User: The target is a Fur family transcriptional regulator from Thermodesulfobacterium.

Target sequence: MRHGGWCWKKHGFKECGLRKTQAREALIKLLSQTEGHLTAEEIFWKLKEVLPGIGLATVYRTLELLTQLGIIKKLDFQEGKARFEFIKQEERDHHHLICKVCGKIINYPPSEEYQVLKDLTQKIEQDFDFKVETLEIQAYGVCKDCKKP

Starting binder sequence: MTFEELFEKYIGADDEGIADAFFEFVRESLEYLRAESEEIAEFFAEITADDVERVRREPDPEFIRYVMENMLEDAEILLANQ

Predicted complex (target, then binder):
């Protein structure tokens, strides 16, 4: 049996859509009010506090949908678990600094580096005959707090 | 017996019997999952504990069926990813 389809078989898409809408709204609210970058499990436990009975599978499907819609961003920091953040209208396409010591993730806004990234994109396209659709930077290192002796 | 067959055994109970069916479903679900992996069974118990206590405190048939459906999906995902 393919998972994710059971509600459809028993209740019809209208009732399943209402439950999915509640999960979407709660998840968007949670992430829009959170400064950090949450894993799916962290989101699940926080949603459990406000949506009794919510399943882990529902959280994964909702995260996948919201990522595909561009409402949230899925972040892979090579730690084995994806993290998610809400996309604010004025913060489209920003970069991340990852501290390898404490795991802190710092958002680096694209203001000054926007032209640098355009120049890099043009160079990549010229040098490799490659169409760049997205260019994002993840910098791994040591934050100021972990750099101190 | 598949986990979906286990779910089907209990989900058909009427509103008067669904709470008793739920607790049996939970018990058998943990036995089923433990036979596959102790780690999966422990995680399943953790993610469902609050729902089980809520049903014990206030056995609402509509909520029970909702939770049972979510438990089926969660168990199937956990089994598929081991």
């Amino acid at each position: 049996m393919r998972h994710g389809g059971w509600c459809w078989k028993k209740h019809g898409f209208k009732e399943c859509g209402l439950r999915k809408t509640q999960a979407r709204e709660a998840l968007i609210k949670l992430l829009s009010q959170t400064e950090g970058h949450l894993t799916a499990e962290e989101i699940f436990w926080k949603l459990k506090e406000v949506l009794p009975g919510i399943g882990l599978a529902t959280v994964y499907r909702t995260l996948e949908l919201l990522t595909q819609l561009g409402i949230i961003k899925k972040l892979d920091f090579q730690e084995g678990k994806a993290r998610f953040e809400f996309i604010k209208q004025e913060e489209r396409d920003h970069h991340h600094l990852i501290c390898k010591v404490c795991g802190k993730i710092i958002n680096y806004p694209p203001s000054e580096e926007y032209q640098v990234l355009k120049d890099l994109t043009q160079k990549i396209e010229q040098d490799f005959d490659f169409k760049v659709e997205t260019l994002e930077i993840q910098a791994y290192g040591v934050c100021k707090d972990c750099k101190k002796p | 017996m598949t986990f979906e067959e286990l779910f089907e055994k209990y989900i058909g109970a009427d509103d008067e019997g669904i709470a008793d069916a739920f607790f049996e479903f939970v018990r058998e679900s943990l036995e089923y999952l433990r036979a596959e992996s102790e780690e999966i069974a422990e995680f399943f118990a953790e993610i469902t504990a609050d729902d089980v206590e809520r049903v014990r405190r206030e056995p609402d048939p509509e909520f029970i069926r909702y939770v049972m459906e979510n438990m089926l999906e969660d168990a199937e995902i956990l089994l598929a990813n081991q």

Advisor: All structures and effects of sequence changes here are inferred from computer predictions, not measured.

User: With the starting binder as the reference, what happens with glutamate in place of Asp51, isoleucine in place of Phe63 and aspartate in place of Glu73?

Advisor: The variant ranks far lower and cannot be placed reliably on the target. In the reference, Asp51 forms a salt bridge with the target's Lys48 and a hydrogen bond to its Gly53 backbone. Phe63 rests on the target's Pro52 and Gly53, while Glu73 lies against its Ala57 and pairs with its Arg61. Any of these could be disturbed, so no substitution can be singled out.

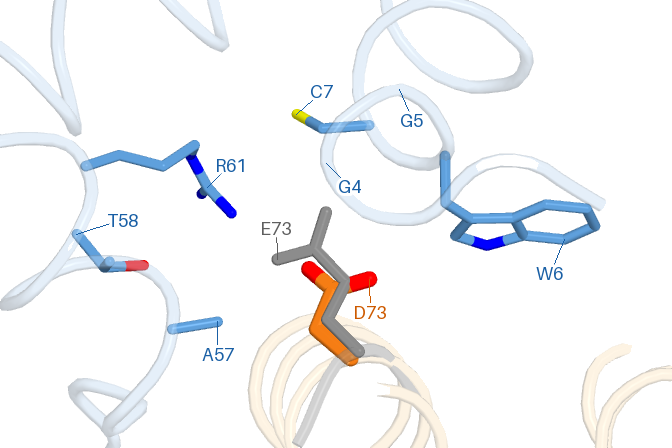
Aspartate in place of Glu73, overlaid on the earlier pose near the target's Ala57 and Arg61, with the old side chain gray, the new one orange and target residues blue. Only one of the repeated predictions is pictured each time, with dashes for its possible hydrogen bonds; only those that persist from model to model count as bonds in the text.

User: What about leucine in place of Phe43, again with aspartate in place of Glu73?

Advisor: This is predicted to be neutral, and the reference stands. Leu43, in the binder's third helix, gives up the phenylalanine's contact with the target's Leu56. Asp73 leaves the target's Ala57 but still pairs with its Arg61. The shorter acid seems adequate, making it an unlikely sole cause of the previous drop.

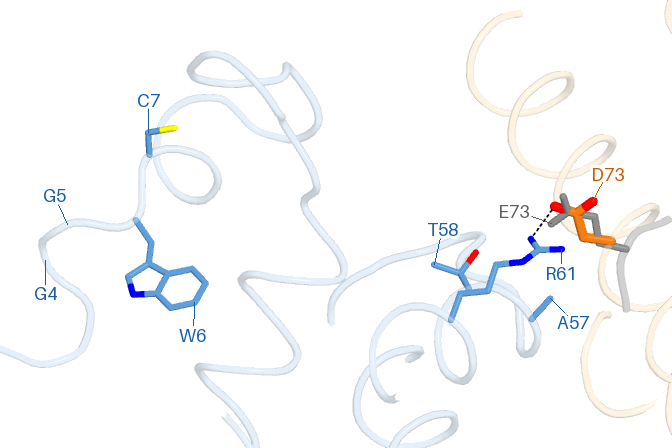
Aspartate in place of Glu73, with the target's Ala57, Thr58 and Arg61.

User: And isoleucine in place of Glu8 with glutamate in place of Asp74?

Advisor: Predicted affinity falls sharply, and no dependable pose emerges. Glu8 only grazes the target's Trp6. Asp74, in the fourth helix, sits against the target's Gly55 and Leu56 and hydrogen-bonds to the backbone of its Leu56 and Ala57. A short carboxylate suits the exposed amides at the start of a helix, so glutamate may be too long, though it is not tested alone.

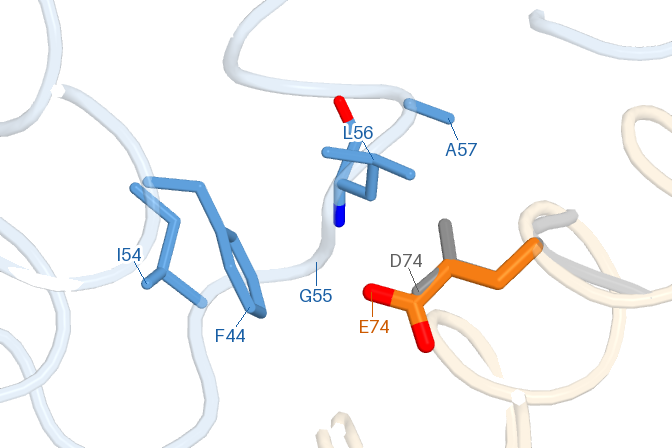
Glutamate in place of Asp74, overlaid on the earlier pose beside the target's Gly55, Leu56 and Ala57.

User: How does arginine in place of Glu4 do with tyrosine in place of Phe43?

Advisor: It ranks higher and becomes the reference. Glu4 only brushes the target's Trp6, and Arg4 makes no lasting contact. Phe43 lies against the target's Leu56, whereas tyrosine's hydroxyl lets it hydrogen-bond to the target's Glu41. That bond may help, but the substitutions come together and the pose moves. The binder's Phe7 comes off the target's Trp6, and its Glu69 loses a hydrogen bond to the target's His11.

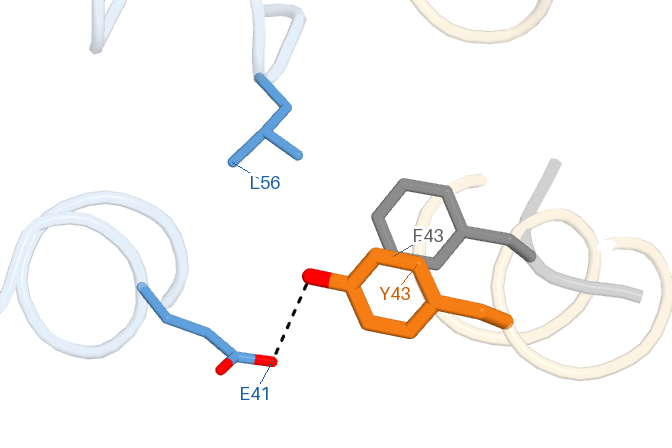
Tyrosine in place of Phe43, with the target's Glu41 and Leu56.

User: What does arginine in place of Glu62 do?

Advisor: The variant is less likely to bind, by the model, and is set aside. Glu62, in the fourth helix, leans on the target's Trp6. Arginine finds no steady partner, and the binder shifts. The lost contact or the reversed charge could be responsible.

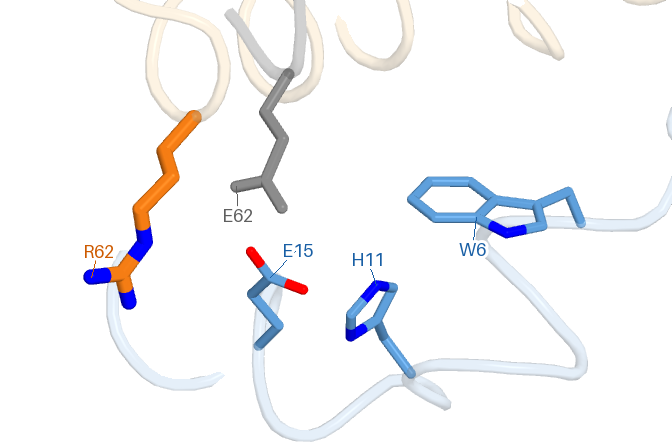
Arginine in place of Glu62, with the target's Trp6, His11 and Glu15.

User: And phenylalanine in place of Ile77?

Advisor: This variant is superior by the score and takes over as the reference. Ile77, near the end of the fourth helix, reaches only the target's Ala57, while phenylalanine also meets its Leu56 and Tyr60. The gain belongs to this lone substitution, probably because the ring covers more of that hydrophobic patch.

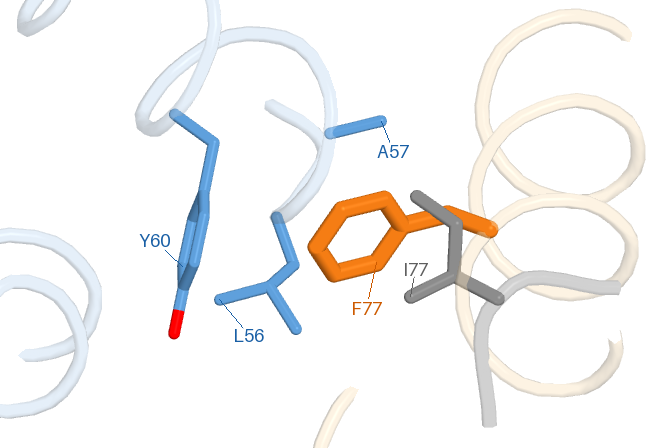
Phenylalanine in place of Ile77, with the target's Leu56, Ala57 and Tyr60.

User: What about aspartate in place of Glu69 and lysine in place of Asp74?

Advisor: The pair is predicted to be strongly deleterious, with no trustworthy pose. Glu69 has no stable target contact in this reference, so suspicion falls on position 74. Lysine cannot accept the hydrogen bonds that aspartate takes from the backbone of the target's Leu56 and Ala57.

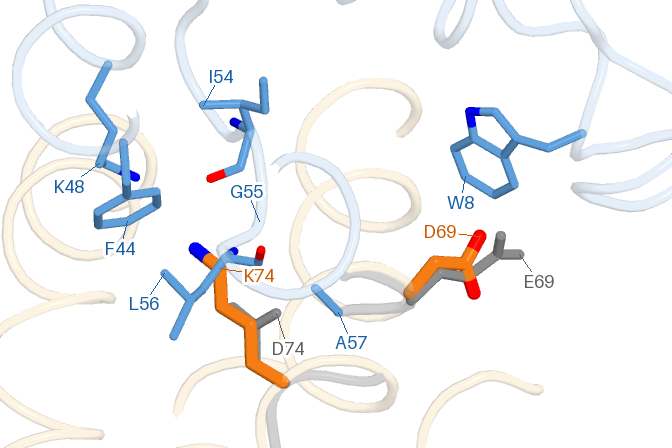
Lysine in place of Asp74 and aspartate in place of Glu69, overlaid on the earlier pose with the target's Trp8, Leu56 and Ala57.

User: How does arginine in place of Tyr43 compare?

Advisor: It ranks about level, so tyrosine stays. Tyr43 hydrogen-bonds to the target's Glu41 and nestles against both that residue and Leu56. Arginine exchanges all this for a salt bridge with Glu41, apparently an even trade.

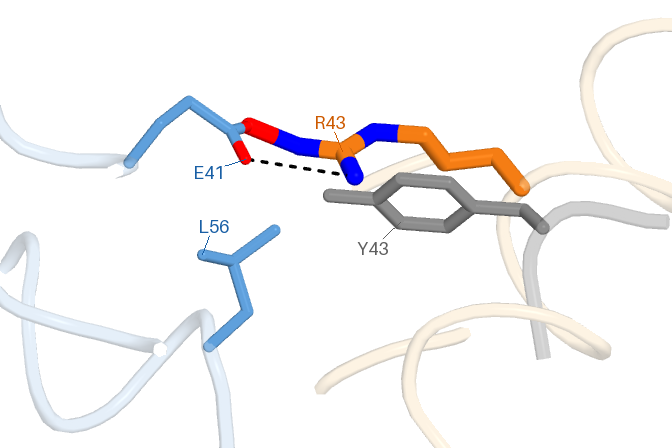
Arginine in place of Tyr43, with the target's Glu41 and Leu56.

User: And tyrosine in place of both Asp15 and Asp74?

Advisor: The variant is far inferior by the score, and its position on the target is uncertain. Asp15 is a binder loop residue with no regular target partner. The likelier trouble is at 74, where a bulky ring replaces the small carboxylate that fits against the target's Leu56 and Ala57 backbone.

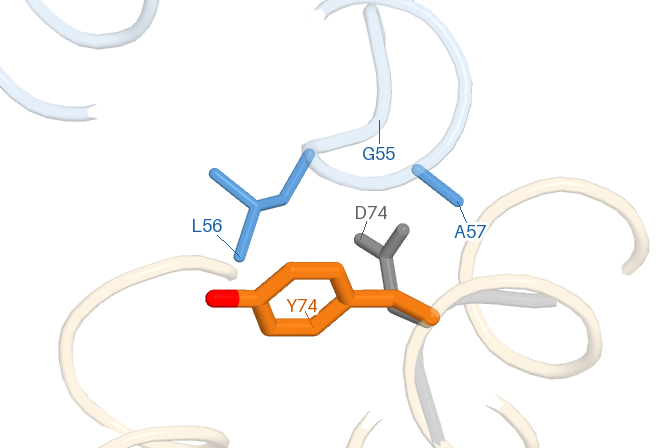
Tyrosine in place of Asp74, overlaid on the earlier pose beside the target's Gly55, Leu56 and Ala57.

User: What happens with leucine in place of Ile47, histidine in place of Asp51 and methionine in place of Asp74?

Advisor: Predicted affinity falls steeply, leaving no credible pose. In the reference, Ile47 tucks against the target's Phe44, Trp45 and Leu56, and Asp51 engages its Lys48 and Gly53. Methionine is a poor substitute for Asp74 as a hydrogen-bond acceptor, but all the substitutions touch the interface and could share the blame.

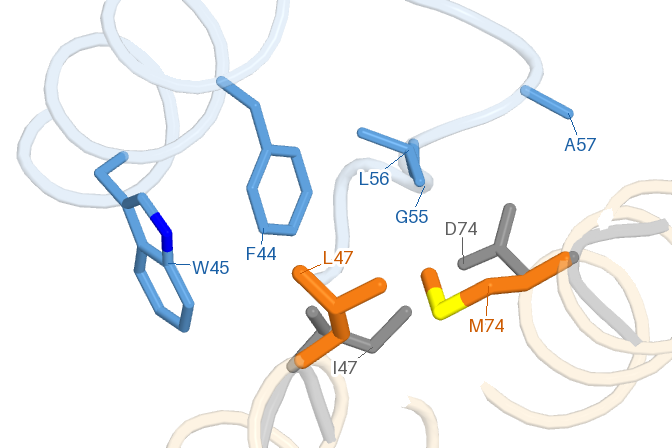
Leucine in place of Ile47 and methionine in place of Asp74, overlaid on the earlier pose with the target's Phe44, Trp45 and Leu56.

User: What about leucine in place of Asp74 with threonine in place of Leu78?

Advisor: This is much less likely to bind, by the model, which settles on no clear pose. Leu78 only skims the target's Leu56. Leucine at 74 resembles aspartate in shape but cannot hydrogen-bond to the target's backbone, which suggests that shape alone is insufficient.

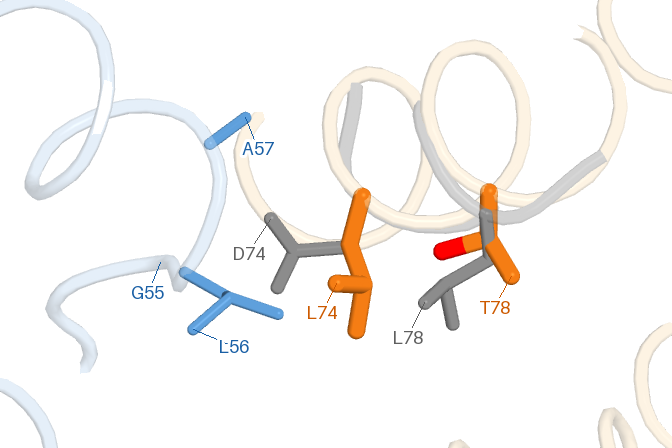
Leucine in place of Asp74 and threonine in place of Leu78, overlaid on the earlier pose near the target's Gly55, Leu56 and Ala57.

User: And leucine in place of Glu62 with lysine in place of Glu73?

Advisor: The variant ranks far lower, and its docking is unresolved. Glu62 has no persistent target contact in this reference, but Glu73 forms a salt bridge with the target's Arg61. Lysine would turn that attraction into repulsion, a plausible cause, although Leu62 may contribute.

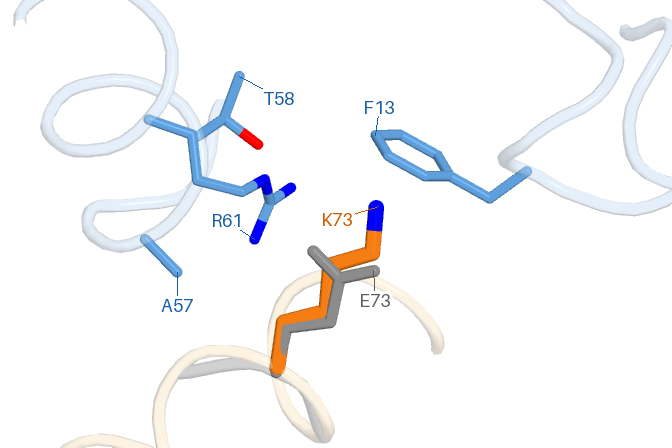
Lysine in place of Glu73, overlaid on the earlier pose near the target's Ala57, Thr58 and Arg61.

User: How about lysine in place of both Glu36 and Glu39, with asparagine in place of Asp51?

Advisor: The combination is predicted to be beneficial and becomes the reference. Positions 36 and 39 make no sustained target contact before or after. Asn51 only brushes the target's Lys48 and Gly53, giving up aspartate's salt bridge and hydrogen bond. The pose shifts, the binder's Asp50 takes over the pairing with Lys48, and its Tyr43 no longer presses against the target's Glu41. These contacts do not clearly explain the gain.

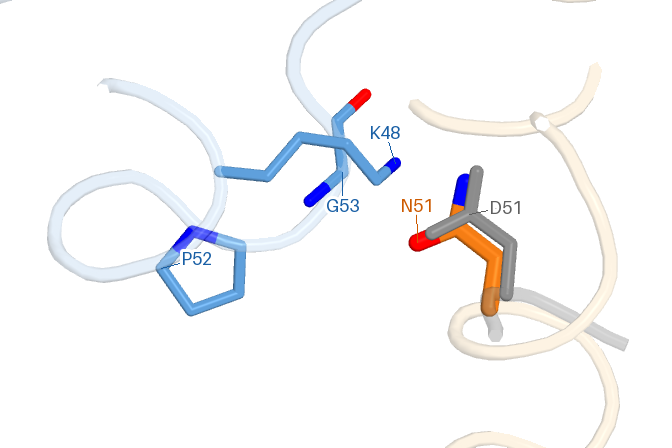
Asparagine in place of Asp51, with the target's Lys48, Pro52 and Gly53.

User: What does aspartate in place of Phe63 do?

Advisor: Predicted affinity falls, so phenylalanine stays. Its ring covers the target's Pro52 and Gly53, and aspartate loses that contact. A small charged group is presumably a poor cover for this loop, which offers no charged side chain there to pair with.

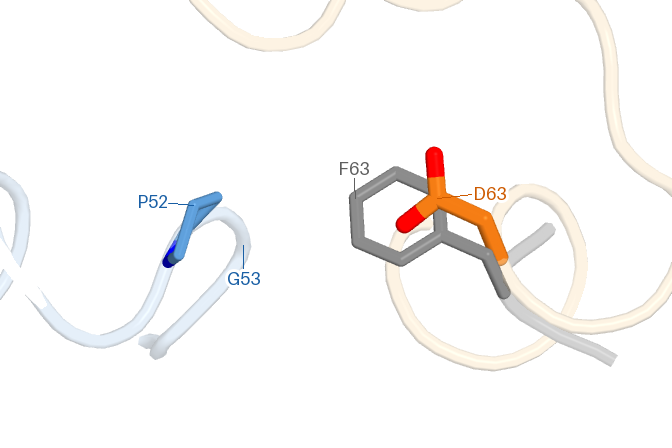
Aspartate in place of Phe63, with the target's Pro52 and Gly53.

User: And leucine in place of Ile11 with threonine in place of Val67?

Advisor: The ranking is essentially unchanged, as is the reference. Ile11, in the first helix, contacts the target's Trp6, and leucine moves to its Phe13, swapping one aromatic partner for another. Both valine and threonine at 67 lie at the fringe of the target's Gly53.

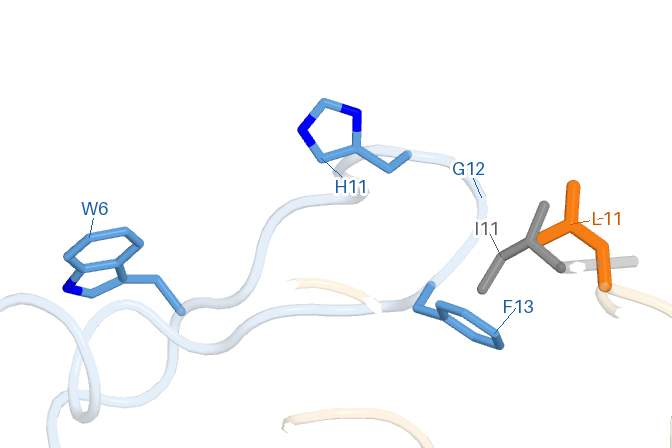
Leucine in place of Ile11, with the target's Trp6 and Phe13.

User: What about leucine in place of Glu62, methionine in place of Arg65 and alanine in place of Tyr66?

Advisor: The variant is far inferior by the score. Glu62 sits near the target's like-charged Glu15, whereas leucine touches its His11 and makes a backbone hydrogen bond with its Arg19. Met65 keeps arginine's contact with the target's Lys10, without the repulsion, and adds its Trp6. However, Ala66 retains only the target's Arg19, where tyrosine also covers Gly53, and the binder's Ile47 comes off the target's Leu56. Losing the ring may outweigh the relief of charge clashes, but it is not isolated, and Leu62 also appears in an earlier steep drop.

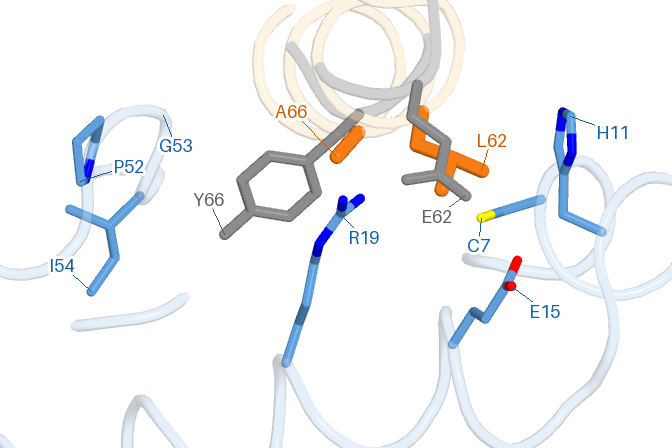
Leucine in place of Glu62 and alanine in place of Tyr66, with the target's His11, Glu15, Arg19 and Gly53.

User: And tryptophan in place of Phe63 with leucine in place of Glu69?

Advisor: This is predicted to be neutral and is not carried forward. Tryptophan covers the target's Pro52 and Gly53 as phenylalanine does. Leu69 drops glutamate's contacts with the target's Trp6 and Cys7, including a hydrogen bond to the Cys7 backbone. Elsewhere, the binder's Val67 settles onto the target's Gly53, and its Arg54 leaves Pro52. Either large aromatic seems acceptable at 63.

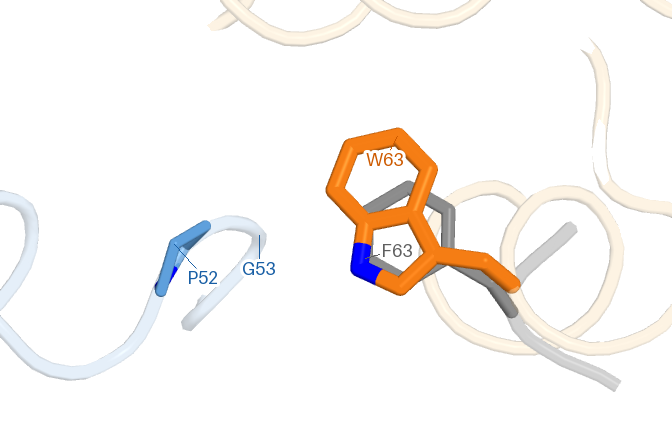
Tryptophan in place of Phe63, with the target's Pro52 and Gly53.

User: Which design is best overall?

Advisor: The current reference, carrying Arg4, Lys36, Lys39, Tyr43, Asn51 and Phe77, ranks far higher than the start and has a confidently predicted interface.

Its sequence is: MTFRELFEKYIGADDEGIADAFFEFVRESLEYLRAKSEKIAEYFAEITADNVERVRREPDPEFIRYVMENMLEDAEFLLANQ

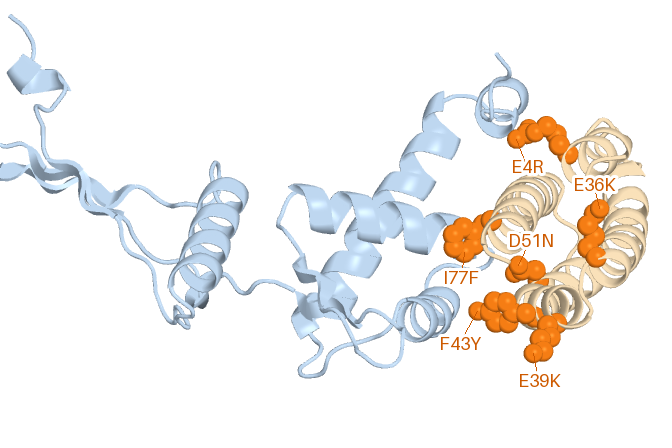
The whole final complex, with the target pale blue, the binder pale orange and side chains that differ from the start as orange spheres.

User: What does this target want from a binder?

Advisor: The predictions favor third and fourth helices that grip the target's stretch from Glu41 to Arg61. On the binder, they favor aspartate at 74 for the backbone of the target's Leu56 and Ala57. Every variant replacing it ranks far lower, though always alongside other substitutions. They also favor phenylalanine at 77 over the target's Leu56, Ala57 and Tyr60, a large aromatic at 63 over its Pro52 and Gly53, and an acid at 73 facing its Arg61.

Tyrosine or arginine at 43 suits the target's Glu41. With less direct evidence, the binder's Ile47 and Tyr66 are worth keeping for their packing, as are Asp50 for the target's Lys48 and Asn70 for its Gly53 backbone.

The predictions argue against aspartate at 63 and arginine at 62 and, from combined substitutions only, against lysine at 73, alanine at 66 and anything longer, bulkier or nonpolar at 74.